Researcher: The target is protein S100 from Egretta garzetta: MSTPLEDAMDTLIRIFHHYSGKEGDRYKLSKGELKELLTSELTDFLSGQKDPLLVDKIMKDLDSNKDNEVDFNEFVVLVAALTVACNDFFEEQLKKEGF

The starting design is an 81-residue minibinder: SSFGELGKAILKLQKEAKEEVEKMLKNDDDDDSELVKAIKAFADALKSGDYKKAAKILKKFDEREAIYIAAIGAVYAILTS

This is the structural model for those sequences.
């Protein structure tokens, strides 16, 4: 029986692979696939950002080989960086969801 | 809901990670595991905005471990900043 933490991690893995299989290397996300993922899944989060270029700035730092693709570890870093940068927004959402 | 499936997964990871970080902050044992060392290094990389270093830290670990390190590391960075 998996723990709640393990279930959430498995969900994240499944979502990444769902979007990464649409074009090119199925273990990497194109920038187009990443934007689709973010706009489909994190709409309110993105609409509340003070810096409209935040995602682009993080991705530029992560995309060191300039192939416009993001591997799984880089995706995980992006999610973590957004969590840190937007903590106030996430904490407010946790309260609304009863967490 | 204002979040899709990914957003809900992230919120759950953050909630569960908070419990783990609180345990880590109460433990002043200097015998940190490789996983705990990676979490602290990942958190430091996030605080400094060095996202390439953050990604490099995760390369030694499988996908589940990478998510664990990143989730715990993000909350650790928040609570120690």
């Amino acid at each position: 029986m998996s723990t709640p933490l393990e279930d959430a991690m498995d969900t994240l893995i499944r979502i990444f692979h769902h979007y990464s299989g649409k074009e090119g290397d199925r273990y990497k996300l194109s920038k187009g696939e990443l934007k689709e993922l973010l706009t489909s899944e994190l709409t309110d989060f993105l609409s509340g950002q003070k810096d409209p270029l935040l995602v682009d700035k993080i991705m530029k730092d992560l995309d060191s080989n300039k192939d416009n693709e993001v591997d799984f570890n880089e995706f995980v870093v992006l999610v973590a960086a957004l969590t840190v940068a937007c903590n106030d927004f996430f904490e407010e959402q946790l309260k609304k969801e009863g967490f | 809901s204002s979040f899709g499936e990914l957003g809900k997964a992230i919120l759950k990871l953050q909630k569960e990670a908070k419990e783990e970080v609180e345990k880590m902050l109460k433990n002043d044992d200097d015998d940190d595991s490789e996983l705990v060392k990676a979490i602290k290094a990942f958190a430091d990389a996030l605080k400094s905005g060095d996202y390439k270093k953050a990604a490099k830290i995760l390369k030694k670990f499988d996908e589940r471990e990478a998510i664990y390190i990143a989730a715990i590391g993000a909350v650790y960075a928040i609570l120690t900043s």

Where does it sit?

Modeller: On a mostly helical surface, where hydrophobic residues such as Leu12, Val77 and Phe90 lie among charged ones. The structures, and every verdict on binding, are computed rather than measured. Three-letter names here denote target residues; binder residues are spelled out.

Researcher: Loop phenylalanine 3 touches Phe89 and Gln93; lysine 8, in helix 1, has no steady partner. Should phenylalanine 3 to leucine with lysine 8 to arginine be considered a gain-of-binding mutant?

Modeller: No, predicted binding is neutral. Arginine forms a salt bridge with Glu97, perhaps offsetting leucine's sparser packing.

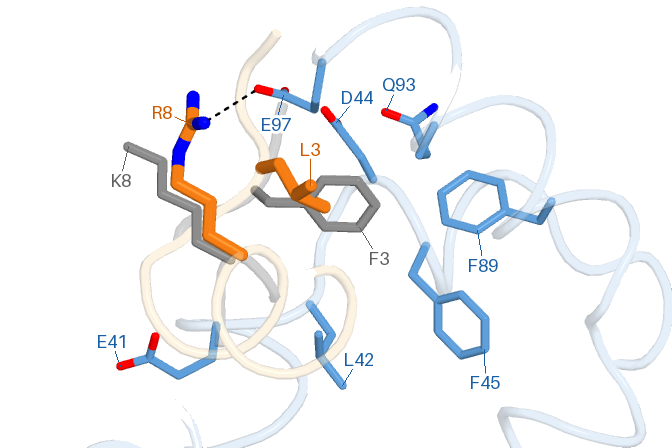
Phenylalanine 3 to leucine and lysine 8 to arginine near Phe89 and Glu97, with old side chains gray, new ones orange and target residues blue. Only one of the repeated predictions is pictured each time, with dashes for its possible hydrogen bonds; the text goes by what most predictions agree on, which may be fewer bonds.

Researcher: Loop glycine 4 grazes Glu41; alanine 66, in helix 4, grazes Asn73 and Val76. Give a verdict on changing both to serine: tighter, looser or the same?

Modeller: The same, as modelled. The serines hydrogen-bond to Glu41 and Asn73, but binder positions 5 and 6 lose backbone bonds to Glu41, possibly an even trade.

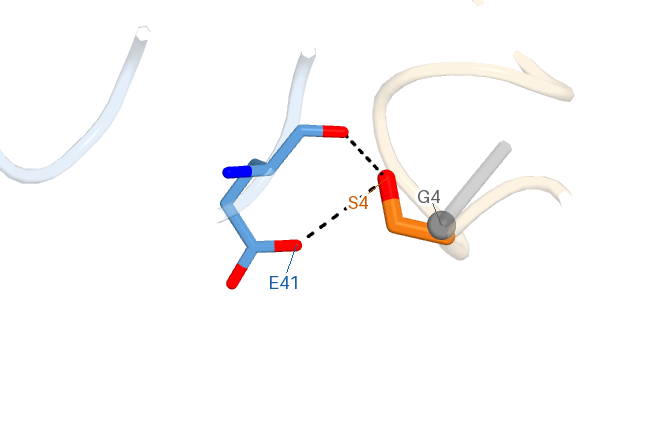
Glycine 4 to serine beside Glu41.

Researcher: Loop serine 2 hydrogen-bonds to Asp44; glutamate 63, in helix 4, bonds to His17 and touches Ile13 and Phe72. What's the outcome of serine 2 to tyrosine, phenylalanine 3 to threonine and glutamate 63 to tyrosine?

Modeller: No meaningful predicted shift. Both loop residues largely disengage, and tyrosine 63 keeps only the packing, so those hydrogen bonds seem dispensable here.

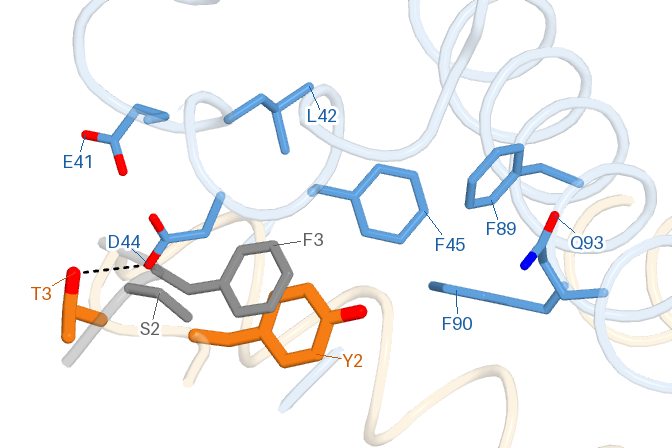
Serine 2 to tyrosine and phenylalanine 3 to threonine near Asp44 and Phe89.

Researcher: In helix 1, glutamate 5 touches Thr11, Arg14, Ile15 and Glu41, alanine 9 meets Thr11, and leucine 11 covers Phe90, Gln93, Leu94 and Phe99. How would glutamate 5 to alanine, alanine 9 to threonine, leucine 11 to isoleucine and alanine 66 to glutamate fare?

Modeller: Likely on par with the running best. The Arg14 salt bridge and position 11's packing disappear. Threonine adds Ala8 and Leu12, and glutamate 66 meets Phe72 and Asn73, which may compensate.

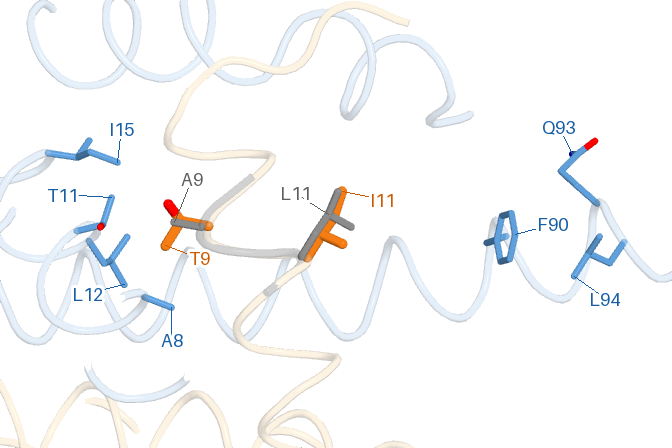
Leucine 11 to isoleucine and alanine 9 to threonine near Phe90 and Thr11.

Researcher: On that helix, leucine 6 contacts Leu12, Ile15, Glu41 and Leu42, and lysine 15 contacts Phe99. Would glutamate 5 to aspartate, leucine 6 to methionine and lysine 15 to leucine destabilise the complex?

Modeller: No, predicted stability holds. Leucine keeps Phe99, and methionine also reaches Leu37 and Phe75, perhaps balancing the shorter aspartate's lost salt bridge.

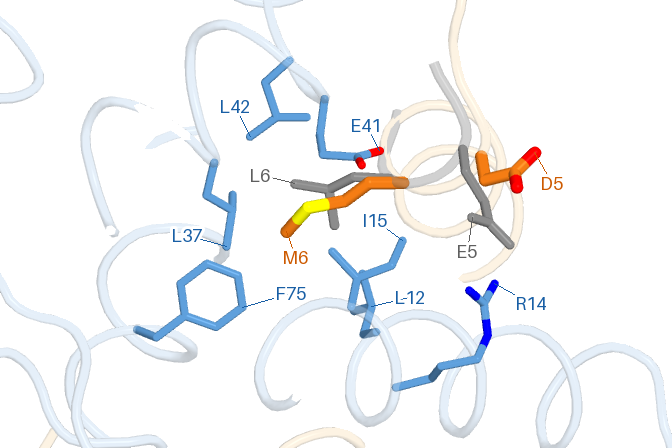
Leucine 6 to methionine and glutamate 5 to aspartate near Leu37, Phe75 and Arg14.

Researcher: Isoleucine 10 rests against Leu42, Val79 and Phe90; phenylalanine 42, in helix 2, against Val77 and Ala80. Do isoleucine 10 to threonine, phenylalanine 42 to tyrosine and glutamate 63 to serine gain binding?

Modeller: No, a large loss is predicted, with no reliable placement to inspect. Burying hydroxyls against hydrophobic surfaces may be costly, but no substitution can be singled out.

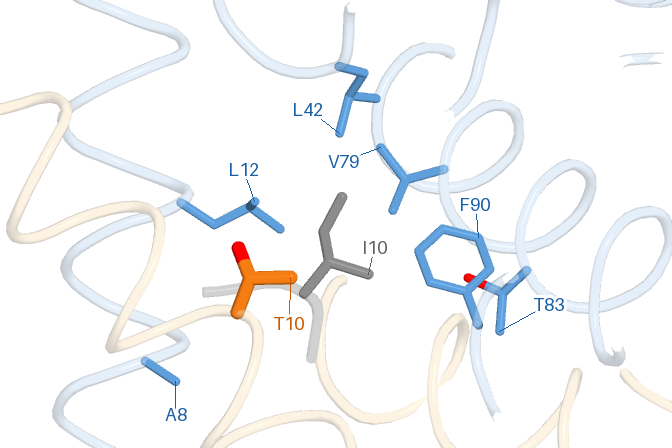
Isoleucine 10 to threonine, laid onto the earlier design's pose, near Leu42, Val79 and Phe90.

Researcher: Glutamine 14, in helix 1, touches Leu94. Your verdict on glutamine 14 to tyrosine with phenylalanine 3 to leucine?

Modeller: The same predicted binding. Leucine keeps Phe89, while tyrosine spans Thr83, Phe90 and Leu94 and hydrogen-bonds to Glu91. Packing lost elsewhere, at Thr11 and Leu42, may cancel that.

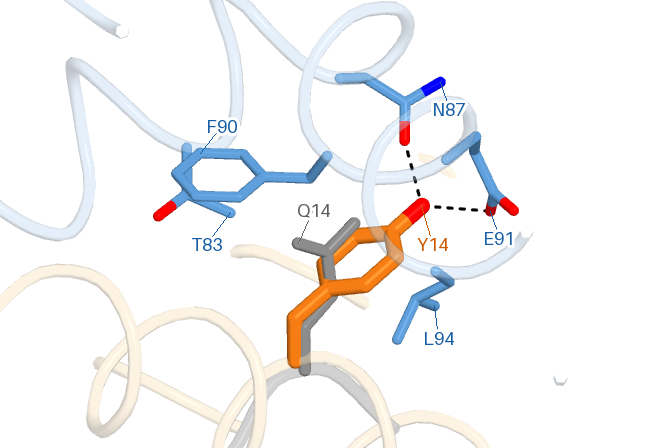
Glutamine 14 to tyrosine among Thr83, Phe90, Glu91 and Leu94.

Researcher: Isoleucine 67, in helix 4, contacts Met9, Leu12, Ile13 and Phe72. How would isoleucine 67 to threonine fare alongside phenylalanine 3 to leucine, glycine 4 to serine and lysine 8 to arginine?

Modeller: Likely better; this replaces the start as the running best. Serine bonds to Glu41 and arginine pairs with Glu97, while leucine only skims the target and threonine keeps just Met9. The polar contacts may help together, but each appeared in a neutral mutant, so they don't fully explain the gain.

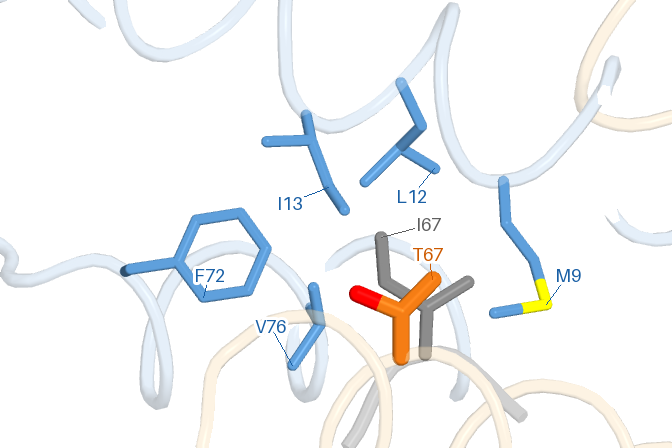
Isoleucine 67 to threonine near Met9, Leu12, Ile13 and Phe72.

Researcher: Leucine 13, in helix 1, touches Ala8 and Met9; alanine 9 still meets Thr11, and glutamate 63 His17 and Phe72. What's the outcome of alanine 9 to leucine, leucine 13 to isoleucine and glutamate 63 to aspartate?

Modeller: A predicted reduction. Leucine 9 adds Ala8 and Leu12, but isoleucine trades Met9 for Leu5 and aspartate loses His17. Altered branching and shorter reach may both matter.

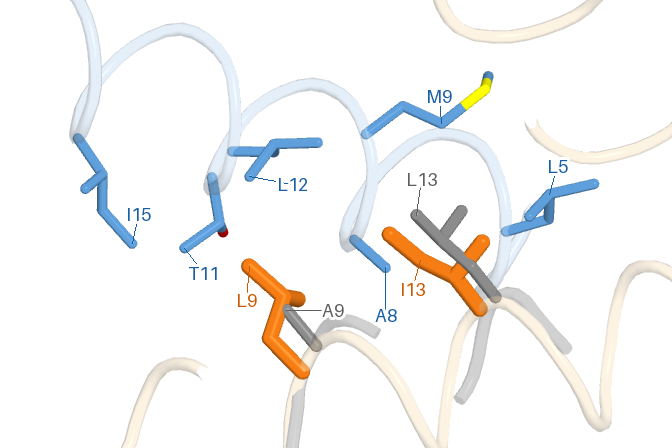
Leucine 13 to isoleucine and alanine 9 to leucine near Leu5, Ala8 and Met9.

Researcher: Leucine 11 touches Phe90, Gln93 and Leu94, and tyrosine 68 Leu5 and Met9. In helix 3, lysine 52 meets Asp61 and Ser64, and alanine 55 skims the Val77 area. Would leucine 11 to phenylalanine, lysine 52 to leucine, alanine 55 to asparagine and tyrosine 68 to isoleucine destabilise the complex?

Modeller: Yes, that is the prediction. Phenylalanine trades Leu94 for Phe89, asparagine adds little, isoleucine loses Leu5, and backbone bonds to Asp61 vanish. These losses plausibly add up.

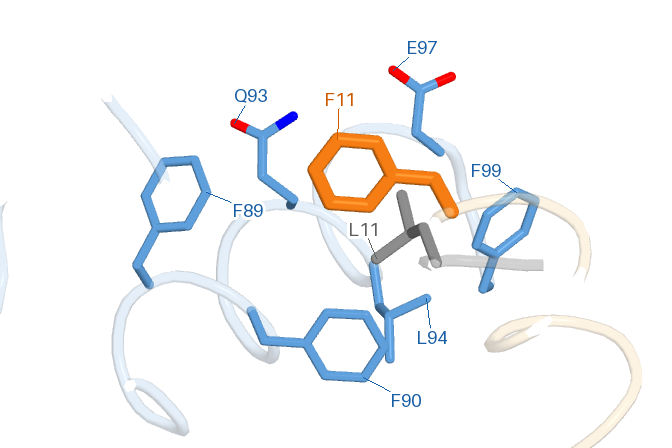
Leucine 11 to phenylalanine near Phe89, Phe90 and Leu94.

Researcher: Leucine 3 brushes Asp44, Phe45 and Gln93; glutamine 14 now bonds to Asn87 and touches Phe90. Do leucine 3 to asparagine, leucine 13 to tryptophan and glutamine 14 to arginine gain binding?

Modeller: No, predicted binding falls, despite arginine's salt bridge with Glu91. Asparagine disengages, and tryptophan leaves Ala8 and Met9 for Leu12 and Val79, perhaps too bulky for leucine's place.

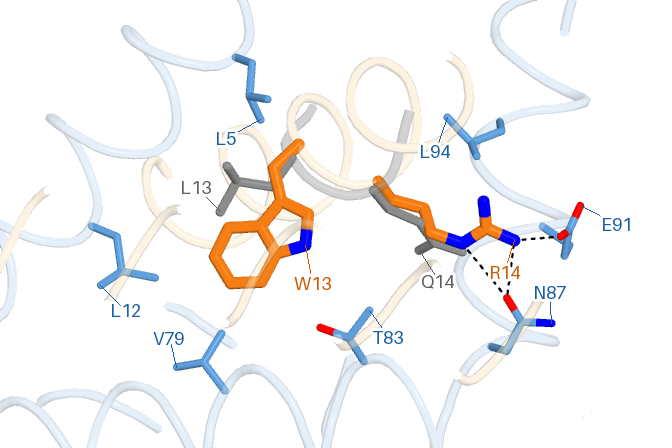
Glutamine 14 to arginine and leucine 13 to tryptophan near Glu91, Leu12 and Val79.

Researcher: Serine 1 grazes Gln93, glutamate 5 pairs with Arg14, and leucine 58, in helix 3, touches Asn73. Your verdict on serine 1 to histidine, glutamate 5 to threonine, leucine 13 to phenylalanine and leucine 58 to threonine?

Modeller: Looser, as modelled. Threonine 58 hydrogen-bonds to Asn73, but histidine 1 and threonine 5 lack steady partners. Phenylalanine trades Met9 for Leu5, again suggesting that leucine's shape suits position 13.

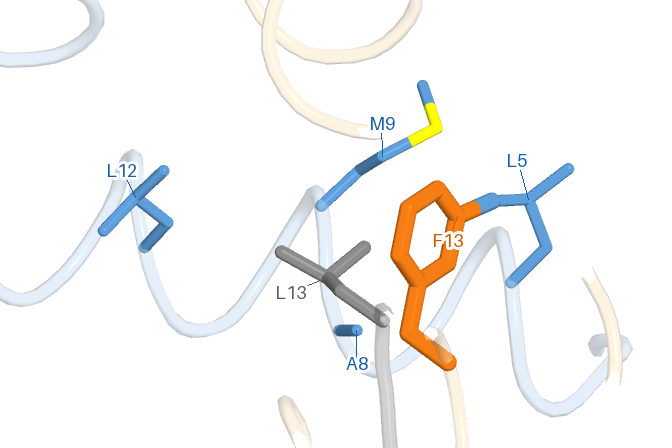
Leucine 13 to phenylalanine near Leu5, Ala8 and Met9.

Researcher: Isoleucine 10 now contacts Leu42, Phe45, Val79 and Phe90. How would isoleucine 10 to leucine with glutamine 14 to tyrosine fare?

Modeller: Likely better, and both join the running best. Leucine keeps most of that packing, tyrosine covers Thr83, Phe90 and Leu94 and bonds to Glu91, and lysine 18 pairs with Glu91. This tyrosine appeared in a neutral mutant, so any benefit may depend on leucine 10 or the other retained substitutions.

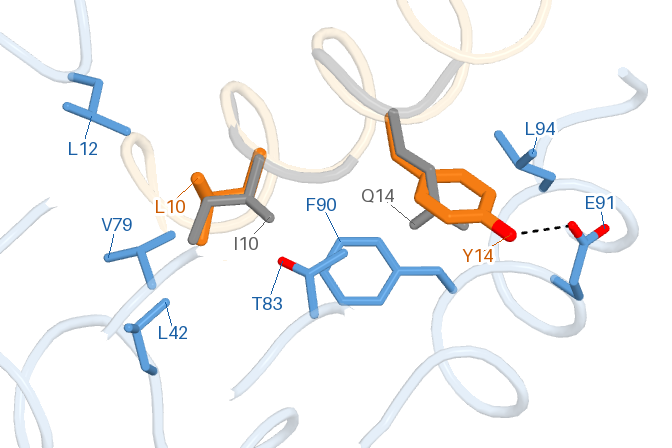
Isoleucine 10 to leucine and glutamine 14 to tyrosine near Leu42, Phe90 and Glu91.

Researcher: Lysine 12, in helix 1, lies against Pro4 and Ala8; alanine 70, in helix 4, against Val76. Would lysine 12 to isoleucine, alanine 66 to serine and alanine 70 to glycine destabilise the complex?

Modeller: No, it is predicted to be stabilised, and all three carry forward. Isoleucine keeps lysine's partners, serine bonds to Asn73, and glycine makes only faint contact. A nonpolar side chain may suit Pro4 and Ala8 better, though its effect isn't isolated.

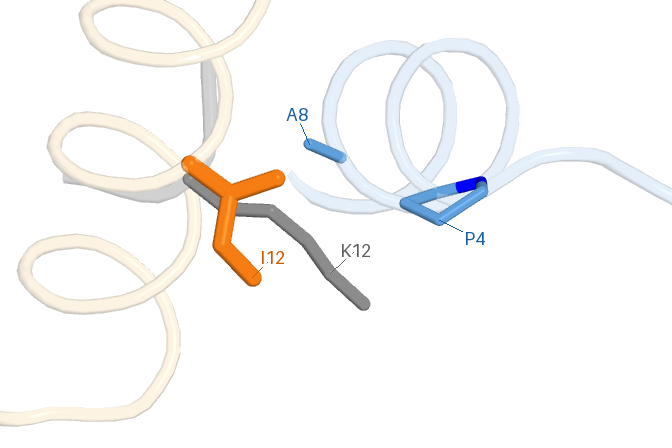
Lysine 12 to isoleucine beside Pro4 and Ala8.

Researcher: Alanine 9 now touches Ala8 and Thr11; arginine 64, in helix 4, pairs with Asp10. What's the outcome of alanine 9 to arginine with arginine 64 to methionine?

Modeller: A large predicted reduction. Arginine 9 keeps alanine's partners and methionine meets Met9, but the Asp10 salt bridge goes, as does glutamate 5's with Arg14. Lost charge pairing and crowding around helix 1 could both contribute.

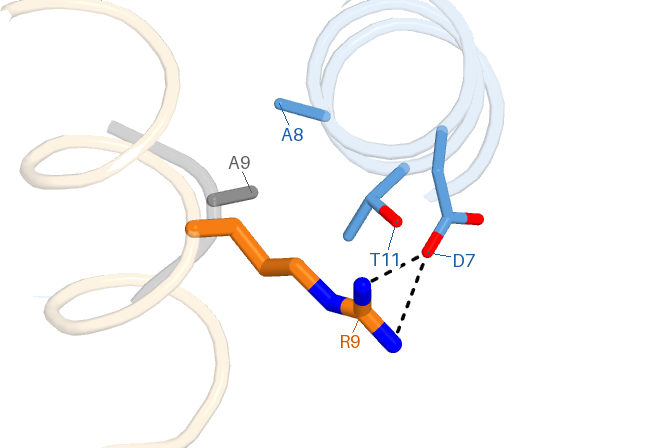
Alanine 9 to arginine near Asp7, Ala8 and Thr11.

Researcher: Tyrosine 14 bonds to Glu91, and glutamate 63 to His17. Is tyrosine 14 to methionine with glutamate 63 to phenylalanine a gain-of-binding mutant?

Modeller: No, it is expected to lose binding. Methionine keeps only Thr83 and Phe90; phenylalanine touches Ile13, Tyr27 and Phe72. Since an earlier mutant tolerated losing the His17 bond, position 14 may matter more.

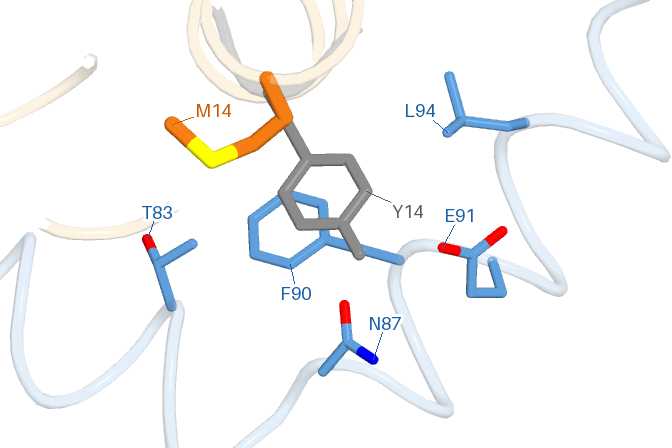
Tyrosine 14 to methionine near Thr83, Phe90 and Glu91.

Researcher: Leucine 3 now rests on Asp44 and Phe45; alanine 54, in helix 3, on Val77. Your verdict on leucine 3 to alanine with alanine 54 to histidine?

Modeller: Looser, by prediction. Alanine 3 loses contact, and histidine gains no partner beyond Val77. Lost loop packing or added bulk could be responsible.

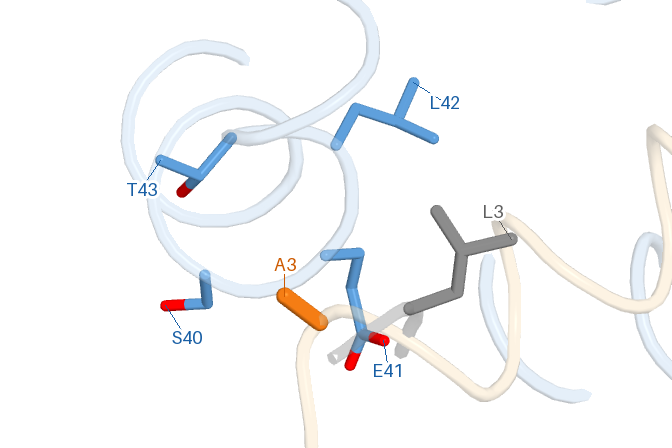
Leucine 3 to alanine near Glu41, Leu42 and Thr43, with the old binder laid onto the new pose.

Researcher: Which design is best overall?

Modeller: The one carrying leucine 3, serine 4, arginine 8, leucine 10, isoleucine 12, tyrosine 14, serine 66, threonine 67 and glycine 70. Its interface is confidently modelled, and it is predicted to be far better than the start: SSLSELGRALLILYKEAKEEVEKMLKNDDDDDSELVKAIKAFADALKSGDYKKAAKILKKFDERESTYIGAIGAVYAILTS

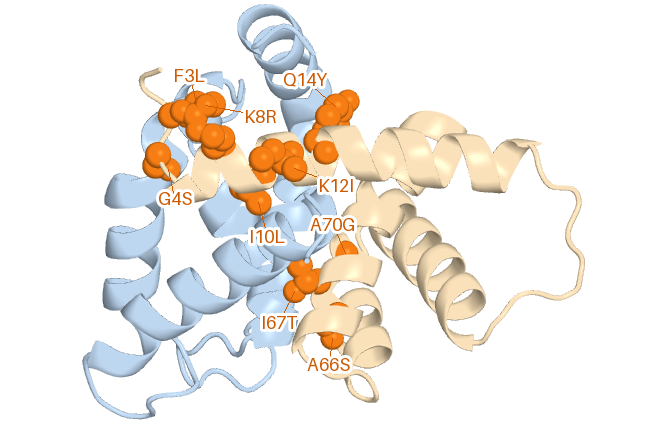
The final complex, with the target pale blue, the binder pale orange and side chains that differ from the start as orange spheres.

Researcher: What does this target want from a binder?

Modeller: The predictions favour a hydrophobic face on helix 1: leucines 6 and 10 against Leu42, isoleucine 12 and leucine 13 around Ala8, and tyrosine 14 covering Phe90 while bonding to Glu91. Aromatic phenylalanine 42 and tyrosine 51 cover Val77. Around these sit polar partners: serines 4 and 66 for Glu41 and Asn73, and arginines 8 and 64 for Glu97 and Asp10.

They disfavour mutants that add hydroxyls at binder positions 10 and 42, replace leucine 13, combine arginine 9 with loss of arginine 64, or shrink position 3 while enlarging 54. Every mutant combines substitutions, so these preferences are firmer for combinations than for single residues.